Side-chain swaps in a nanobody against a SnoaL-like protein

The target is a SnoaL-like domain-containing protein from Pseudomonadota: MNAIVTPQTDATEQMTWSQAEALLAGYQKQWNTGDIDNYMQGFADDIVVEFADLPRIQGKTDLKAFILARLARQKGYQLKKTLRGVVGSTIICSWTASWTDSKTGKSMKGRGIEFIEIQKEKCVYWEATFNAWPEGEAPDSLFV

The starting binder is a nanobody: EVQLVESGGGLVQAGGSLRLSCVASGITIKDNLLAWYRQPPGNERDWVATIFKDITEYADSVKGRFTVSRDNAKNTLYLQMNSLEPEDTATYYCWDLDDKIWGQGTLVTVSS

Co-folded model of the target and the binder:
Amino acid sequence: MNAIVTPQTDATEQMTWSQAEALLAGYQKQWNTGDIDNYMQGFADDIVVEFADLPRIQGKTDLKAFILARLARQKGYQLKKTLRGVVGSTIICSWTASWTDSKTGKSMKGRGIEFIEIQKEKCVYWEATFNAWPEGEAPDSLFV
Amino acid sequence: EVQLVESGGGLVQAGGSLRLSCVASGITIKDNLLAWYRQPPGNERDWVATIFKDITEYADSVKGRFTVSRDNAKNTLYLQMNSLEPEDTATYYCWDLDDKIWGQGTLVTVSS
Repeated sequence: MNAIVTPQTDATEQMTWSQAEALLAGYQKQWNTGDIDNYMQGFADDIVVEFADLPRIQGKTDLKAFILARLARQKGYQLKKTLRGVVGSTIICSWTASWTDSKTGKSMKGRGIEFIEIQKEKCVYWEATFNAWPEGEAPDSLFV
Repeated sequence: EVQLVESGGGLVQAGGSLRLSCVASGITIKDNLLAWYRQPPGNERDWVATIFKDITEYADSVKGRFTVSRDNAKNTLYLQMNSLEPEDTATYYCWDLDDKIWGQGTLVTVSS
């Protein structure tokens, strides 16, 4: 009885750690420098986005409207993504961020975990959960 | 009390028009991201249109037929729906991203 050796297909391979790191670094740079036109090019036209308890985003046009509103509200945004795993074409990462909320003037912090599914070098599915809070204020998350 | 209240739904023949309103109270909607979603019978809630400042975006299925707008003085979001099709039949919801509030919905039925 042998351990199963899975044949490697000629059509596709597992995304490597180095490939995933390069993609994350690119996303982080494009966001931190405000290169939004290139950032949007990284998404499939029919992308699906599942962000926490927000309405499901379907399609690149819906996502673009969300991104533009977010940029207008989150000033001086600084993002740090950290690779946590790669499963097939799915990148698993965590992130931390800071920004100023343009409506309240408060300094904000955020952290999250996300899954990023890639097909043909474009994100086709993006799921995240996260919290954001004003720096120096009491936590608002429920104990679970 | 903070709420969004939709109105203007009803029964309309294919090819007809309706204008939906979403009146906000207890909050100011100026400069918020506001959107219309719709939920066809037995289906999930789908994005229809978004307005943020002077930027509007539309789902492909409604482009050229639907127009989103707002009147800040009346604290009201609108959806003008023209050339209605039976596939537009749904409960229509307004949504305010900034305050994370849904309206209760207004039913639109388009008969063939």

Residues are numbered sequentially along each chain, not by an antibody scheme. All structures and effects on binding described here come from computation, and none has been measured.

The site centres on a helical stretch of the target, where Ala65, Leu68, Ala69 and Ala72 offer a nonpolar surface beside the basic Arg70 and Arg73. Target loops add Asp53 through Arg56, Ser102 and Lys103. At the start, binder Phe52 lies against the helix and binder Asp98 forms salt bridges with target Arg73 and Lys103. The binder's Tyr37, Trp95 and Trp102 gather around target Pro55.

The first step swaps binder Thr28 to Ser, Leu33 to Glu, Ile55 to Leu and Asp99 to Asn. The result is a better predicted binder and becomes the incumbent, the design on which further swaps are made. In CDR1, Leu33 rested on target Ala69, whereas Glu33 forms salt bridges with target Arg70 and Arg73. In CDR2, Leu55 covers target Ala69 and Ala72, where Ile only grazed Leu68. Positions 28 and 99 have no lasting contact before or after. Pairing an acid with two arginines is a plausible source of the gain, but the pose shifts and no swap is isolated.

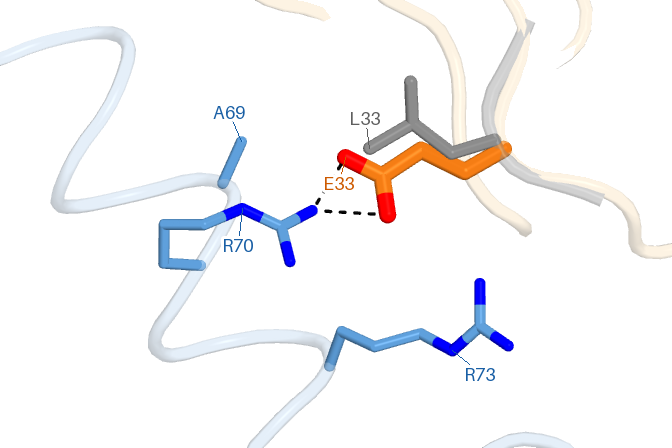
Leu33 to Glu near target Ala69, Arg70 and Arg73, with the old binder laid onto the new pose, the old side chain gray, the new one orange and target residues blue. Here and below, any dashes link polar atoms that lie close in one sampled model; the text follows the consensus of the predictions, so the two can differ.

The next step combines Glu33 to Gln, Thr50 to Val, Phe52 to Tyr and Leu55 to Ile, and gives a far poorer predicted binder. No reliable pose emerges, so only the old contacts can be read. Gln removes the charge that paired with target Arg70 and Arg73, and Tyr adds a hydroxyl to a ring that sat against target Ala72, Arg73 and Lys103. Either could matter, as could the other two swaps.

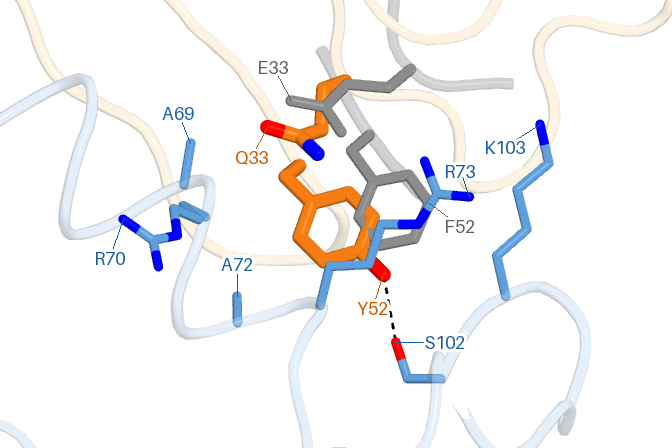
Phe52 to Tyr and Glu33 to Gln, with target Ala69, Arg70, Ala72, Arg73 and Lys103.

Swapping Ser28 to Thr, Asn32 to Asp, Phe52 to Leu and Leu97 to Lys makes a poorer predicted binder than the incumbent. Asp32 turns a hydrogen bond with target Lys103 into a salt bridge, but the smaller Leu52 meets target Ala69 in place of the ring's former partners. Lys97 only brushes target Phe66. The pose moves, and binder Glu33 loses target Arg73 while binder Lys53 loses target Ser102. These losses may outweigh the new contacts.

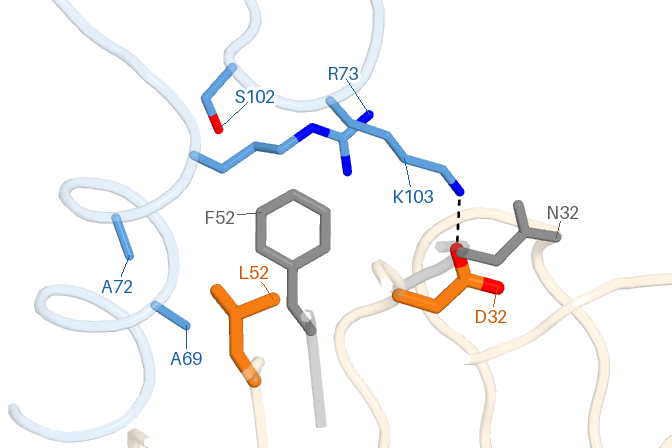
Phe52 to Leu and Asn32 to Asp, with target Ala69, Ala72, Arg73, Ser102 and Lys103.

Leu97 to Phe, alone in CDR3, yields a better predicted binder and is kept. Leu made only glancing contact with target Arg70 and Arg73, while Phe settles against target Leu54, a nonpolar partner that probably suits the larger ring. Elsewhere, binder Glu44 gains a salt bridge with target Arg56, and binder Thr50 and Glu57 close on target Ala69.

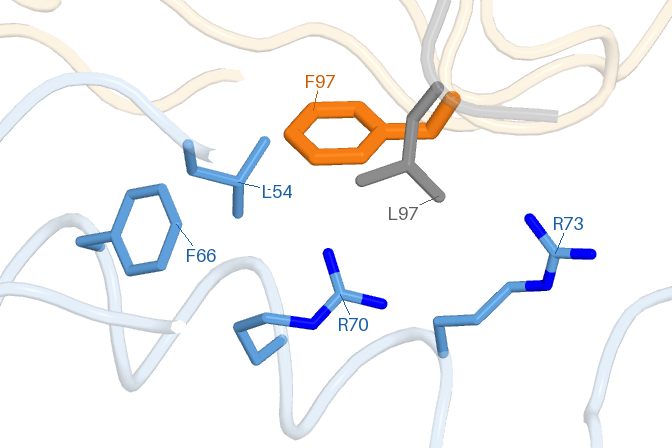
Leu97 to Phe among target Leu54, Phe66, Arg70 and Arg73.

With Phe52 to Glu, the design is a much poorer predicted binder and cannot be placed with confidence. An acid might seem a match for target Arg73 and Lys103, but the ring lay against these residues and Ala72. Arginine and lysine have long hydrocarbon stems, and this spot seems to need a broad nonpolar surface more than another charge.

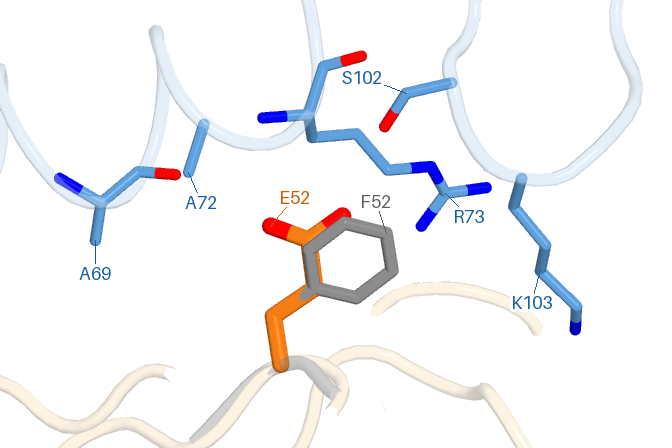
Phe52 to Glu, overlaid on the incumbent's pose, near target Ala72, Arg73 and Lys103.

Asp31 to Pro, Glu33 to Gln, Leu55 to Ser and Trp95 to Asp go in together, and the variant is a far poorer predicted binder. It has no dependable pose. The swaps remove the charge facing target Arg70 and Arg73, the leucine on target Ala69 and Ala72, and the large ring on target Leu54. Proline may also constrain CDR1, and the effects cannot be separated.

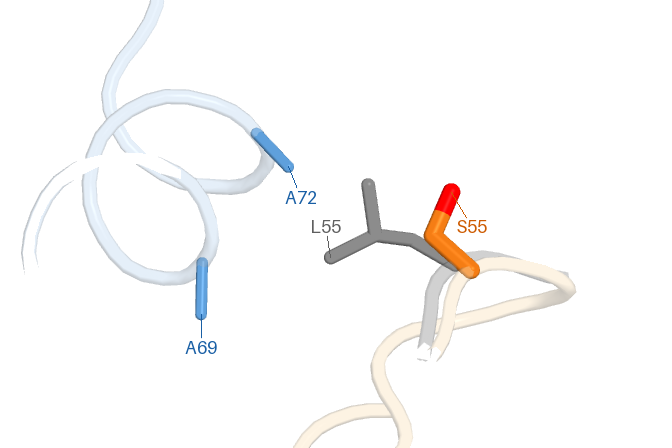
Leu55 to Ser, overlaid on the incumbent's pose, beside target Ala69 and Ala72.

Another step brings Glu33 to Asp, Phe52 to Gln, Ala59 to Phe and Lys100 to Asn. This too is a much poorer predicted binder, with its placement unresolved. Asp keeps the charge at 33 but may be too short to reach both target arginines, and Gln gives up the aromatic surface at 52. Ala59 had only skimmed target Asp62 and Lys100 had no stable partner, though that does not clear either swap.

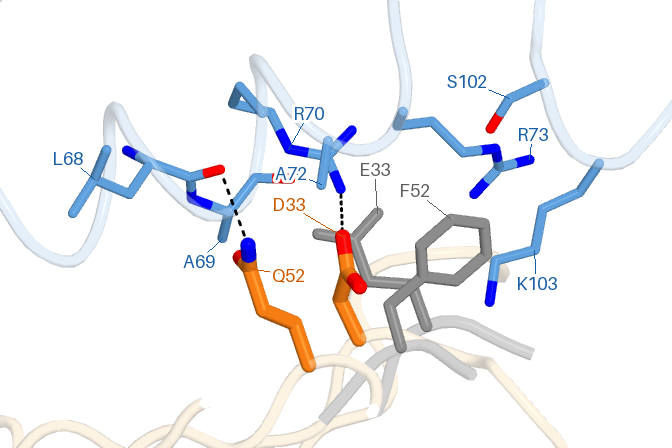
Phe52 to Gln and Glu33 to Asp, with target Ala69, Arg70, Ala72, Arg73 and Lys103.

The single CDR3 swap Asp98 to Val produces a far poorer predicted binder with no trustworthy pose. Asp bridged target Arg73 and Lys103, linking the helix to a loop. Valine can pair with neither charge, which likely explains the drop.

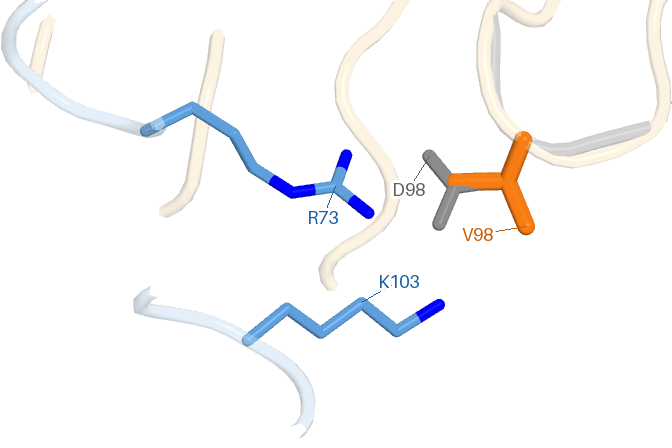
Asp98 to Val, overlaid on the incumbent's pose, with target Arg73 and Lys103.

In CDR2, Lys53 to Ile leaves a poorer predicted binder. Lys donated a hydrogen bond to the backbone of target Ser102, while the Ile side chain has no donor and finds no steady contact. Binder Glu57 also comes away from target Leu68. The long polar side chain appears to be a useful tether.

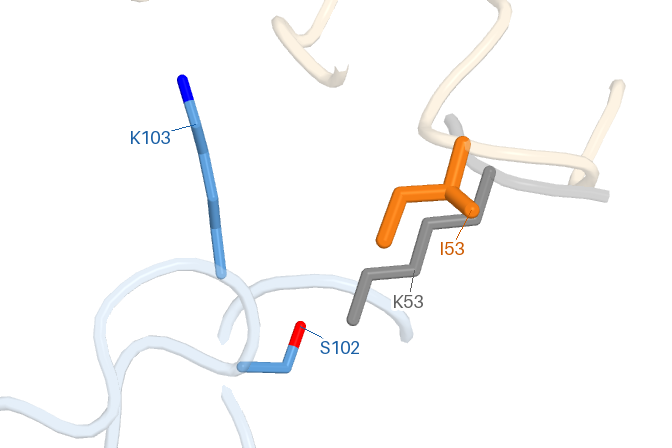
Lys53 to Ile beside target Ser102 and Lys103.

Asp98 to Asn is next, and it is a much poorer predicted binder, without a settled pose. Asn is nearly the same size as Asp and can still form hydrogen bonds, so the result points to the negative charge as what target Arg73 and Lys103 require.

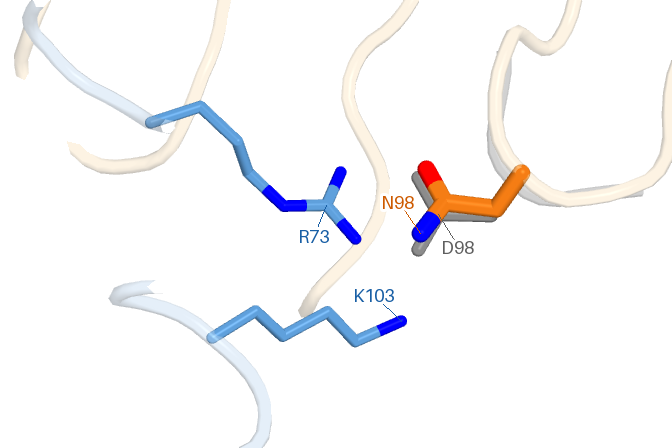
Asp98 to Asn, overlaid on the incumbent's pose, with target Arg73 and Lys103.

Swapping Lys100 to Glu in CDR3 gives a far poorer predicted binder that cannot be reliably positioned. Lys100 has no persistent target contact in the incumbent, so the contacts do not explain the cost of reversing its charge.

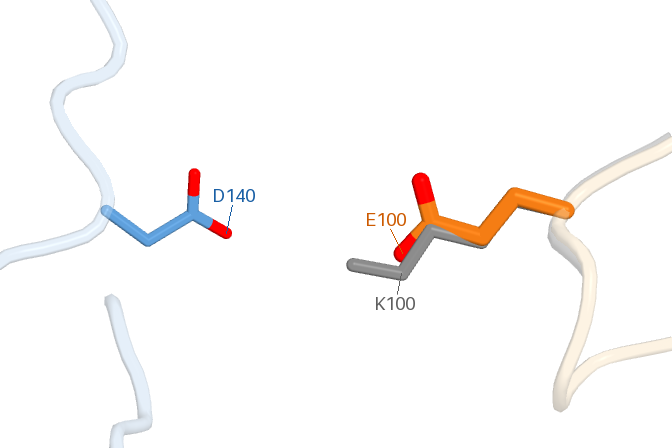
Lys100 to Glu, overlaid on the incumbent's pose, with target Asp140.

Asp31 to Glu in CDR1 makes a better predicted binder, which takes over as the incumbent. Asp hardly reached target Lys103, whereas Glu lies against it. The extra methylene probably supplies the reach, although no salt bridge is seen.

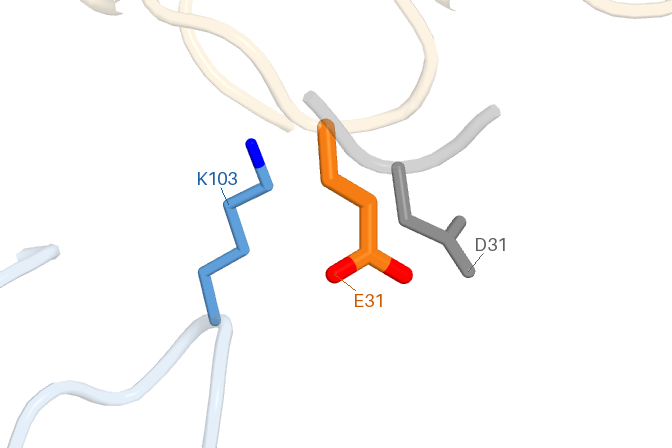
Asp31 to Glu next to target Lys103.

After Asp98 to Gly, the design is a much poorer predicted binder and its pose is uncertain. Glycine removes the side chain that paired with target Arg73 and Lys103. It may loosen the loop as well, but lost charge is what it shares with Val and Asn.

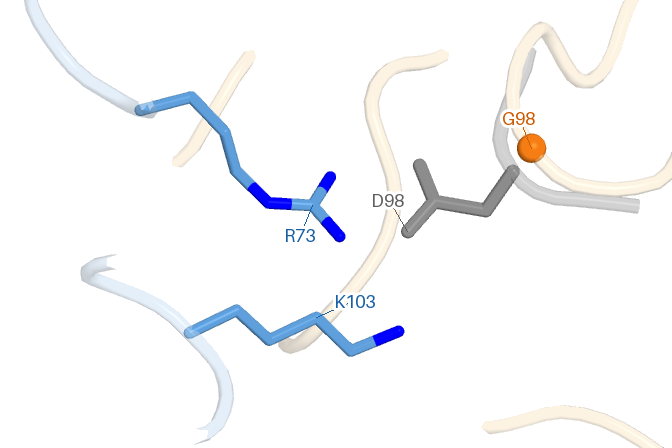
Asp98 to Gly, overlaid on the incumbent's pose, with target Arg73 and Lys103.

Lys53 to Asn, Leu55 to Glu, Phe97 to Glu and Asp98 to Asn together make a far poorer predicted binder, again with no reliable pose. In the current incumbent, Lys53 hydrogen-bonds to target Ser102, Leu55 touches target Leu68 and Ala69, and Phe97 touches target Phe66. Acids are unlikely to suit those nonpolar contacts, but Asp98 to Asn was very costly alone and could account for the result.

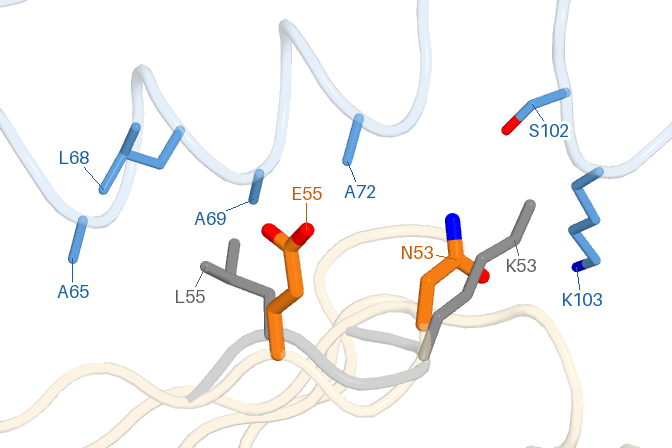
Leu55 to Glu and Lys53 to Asn, overlaid on the incumbent's pose, with target Leu68, Ala69, Ala72 and Ser102.

Glu57 to Leu in CDR2 gives a better predicted binder and is carried forward. Glu lay on target Ala65 and Leu68 without a salt bridge, and Leu covers both and adds Ala69. A hydrocarbon side chain presumably fits this face of the helix well enough to offset two lost contacts, binder Asp60 with target Thr61 and binder Phe97 with target Phe66.

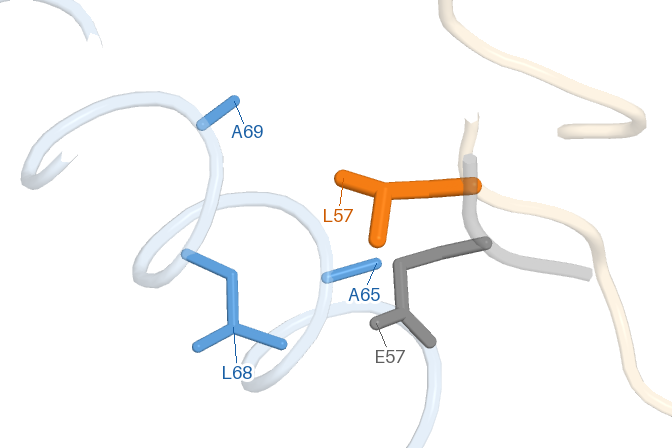
Glu57 to Leu against target Ala65, Leu68 and Ala69.

This incumbent is the best design overall and a far better predicted binder than the start: EVQLVESGGGLVQAGGSLRLSCVASGISIKENELAWYRQPPGNERDWVATIFKDLTLYADSVKGRFTVSRDNAKNTLYLQMNSLEPEDTATYYCWDFDNKIWGQGTLVTVSS

It carries Thr28 to Ser, Asp31 to Glu, Leu33 to Glu, Ile55 to Leu, Glu57 to Leu, Leu97 to Phe and Asp99 to Asn. Its interface is modelled with confidence and includes a salt bridge from binder Lys100 to target Asp53, a possible clue to why Glu fares badly at 100.

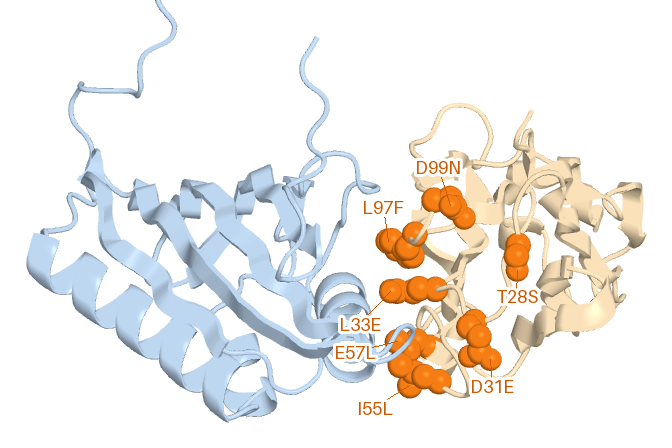
The final complex, with the target pale blue, the binder pale orange and side chains changed from the start as orange spheres.

The predictions favor a binder that meets the target's basic patch with acids and its nonpolar helix face with hydrophobic side chains. The clearest need is Asp98, paired with target Arg73 and Lys103. Glu31 suits the approach to target Lys103, and Glu33 pairs with target Arg70 and Arg73, though it is only tested alongside other swaps. Along the helix, the favored binder residues are an aromatic Phe52 and a nonpolar Leu57. Phe is preferred to Leu at 97, although its contacts vary. Binder Lys53 supplies a hydrogen bond to target Ser102, and Tyr37, Trp95 and Trp102 enclose target Pro55. The predictions disfavor neutralizing position 98, trading Lys53 for a nonpolar residue, and placing an acid at 52 or 100, so negative charge is expected to help only at particular positions.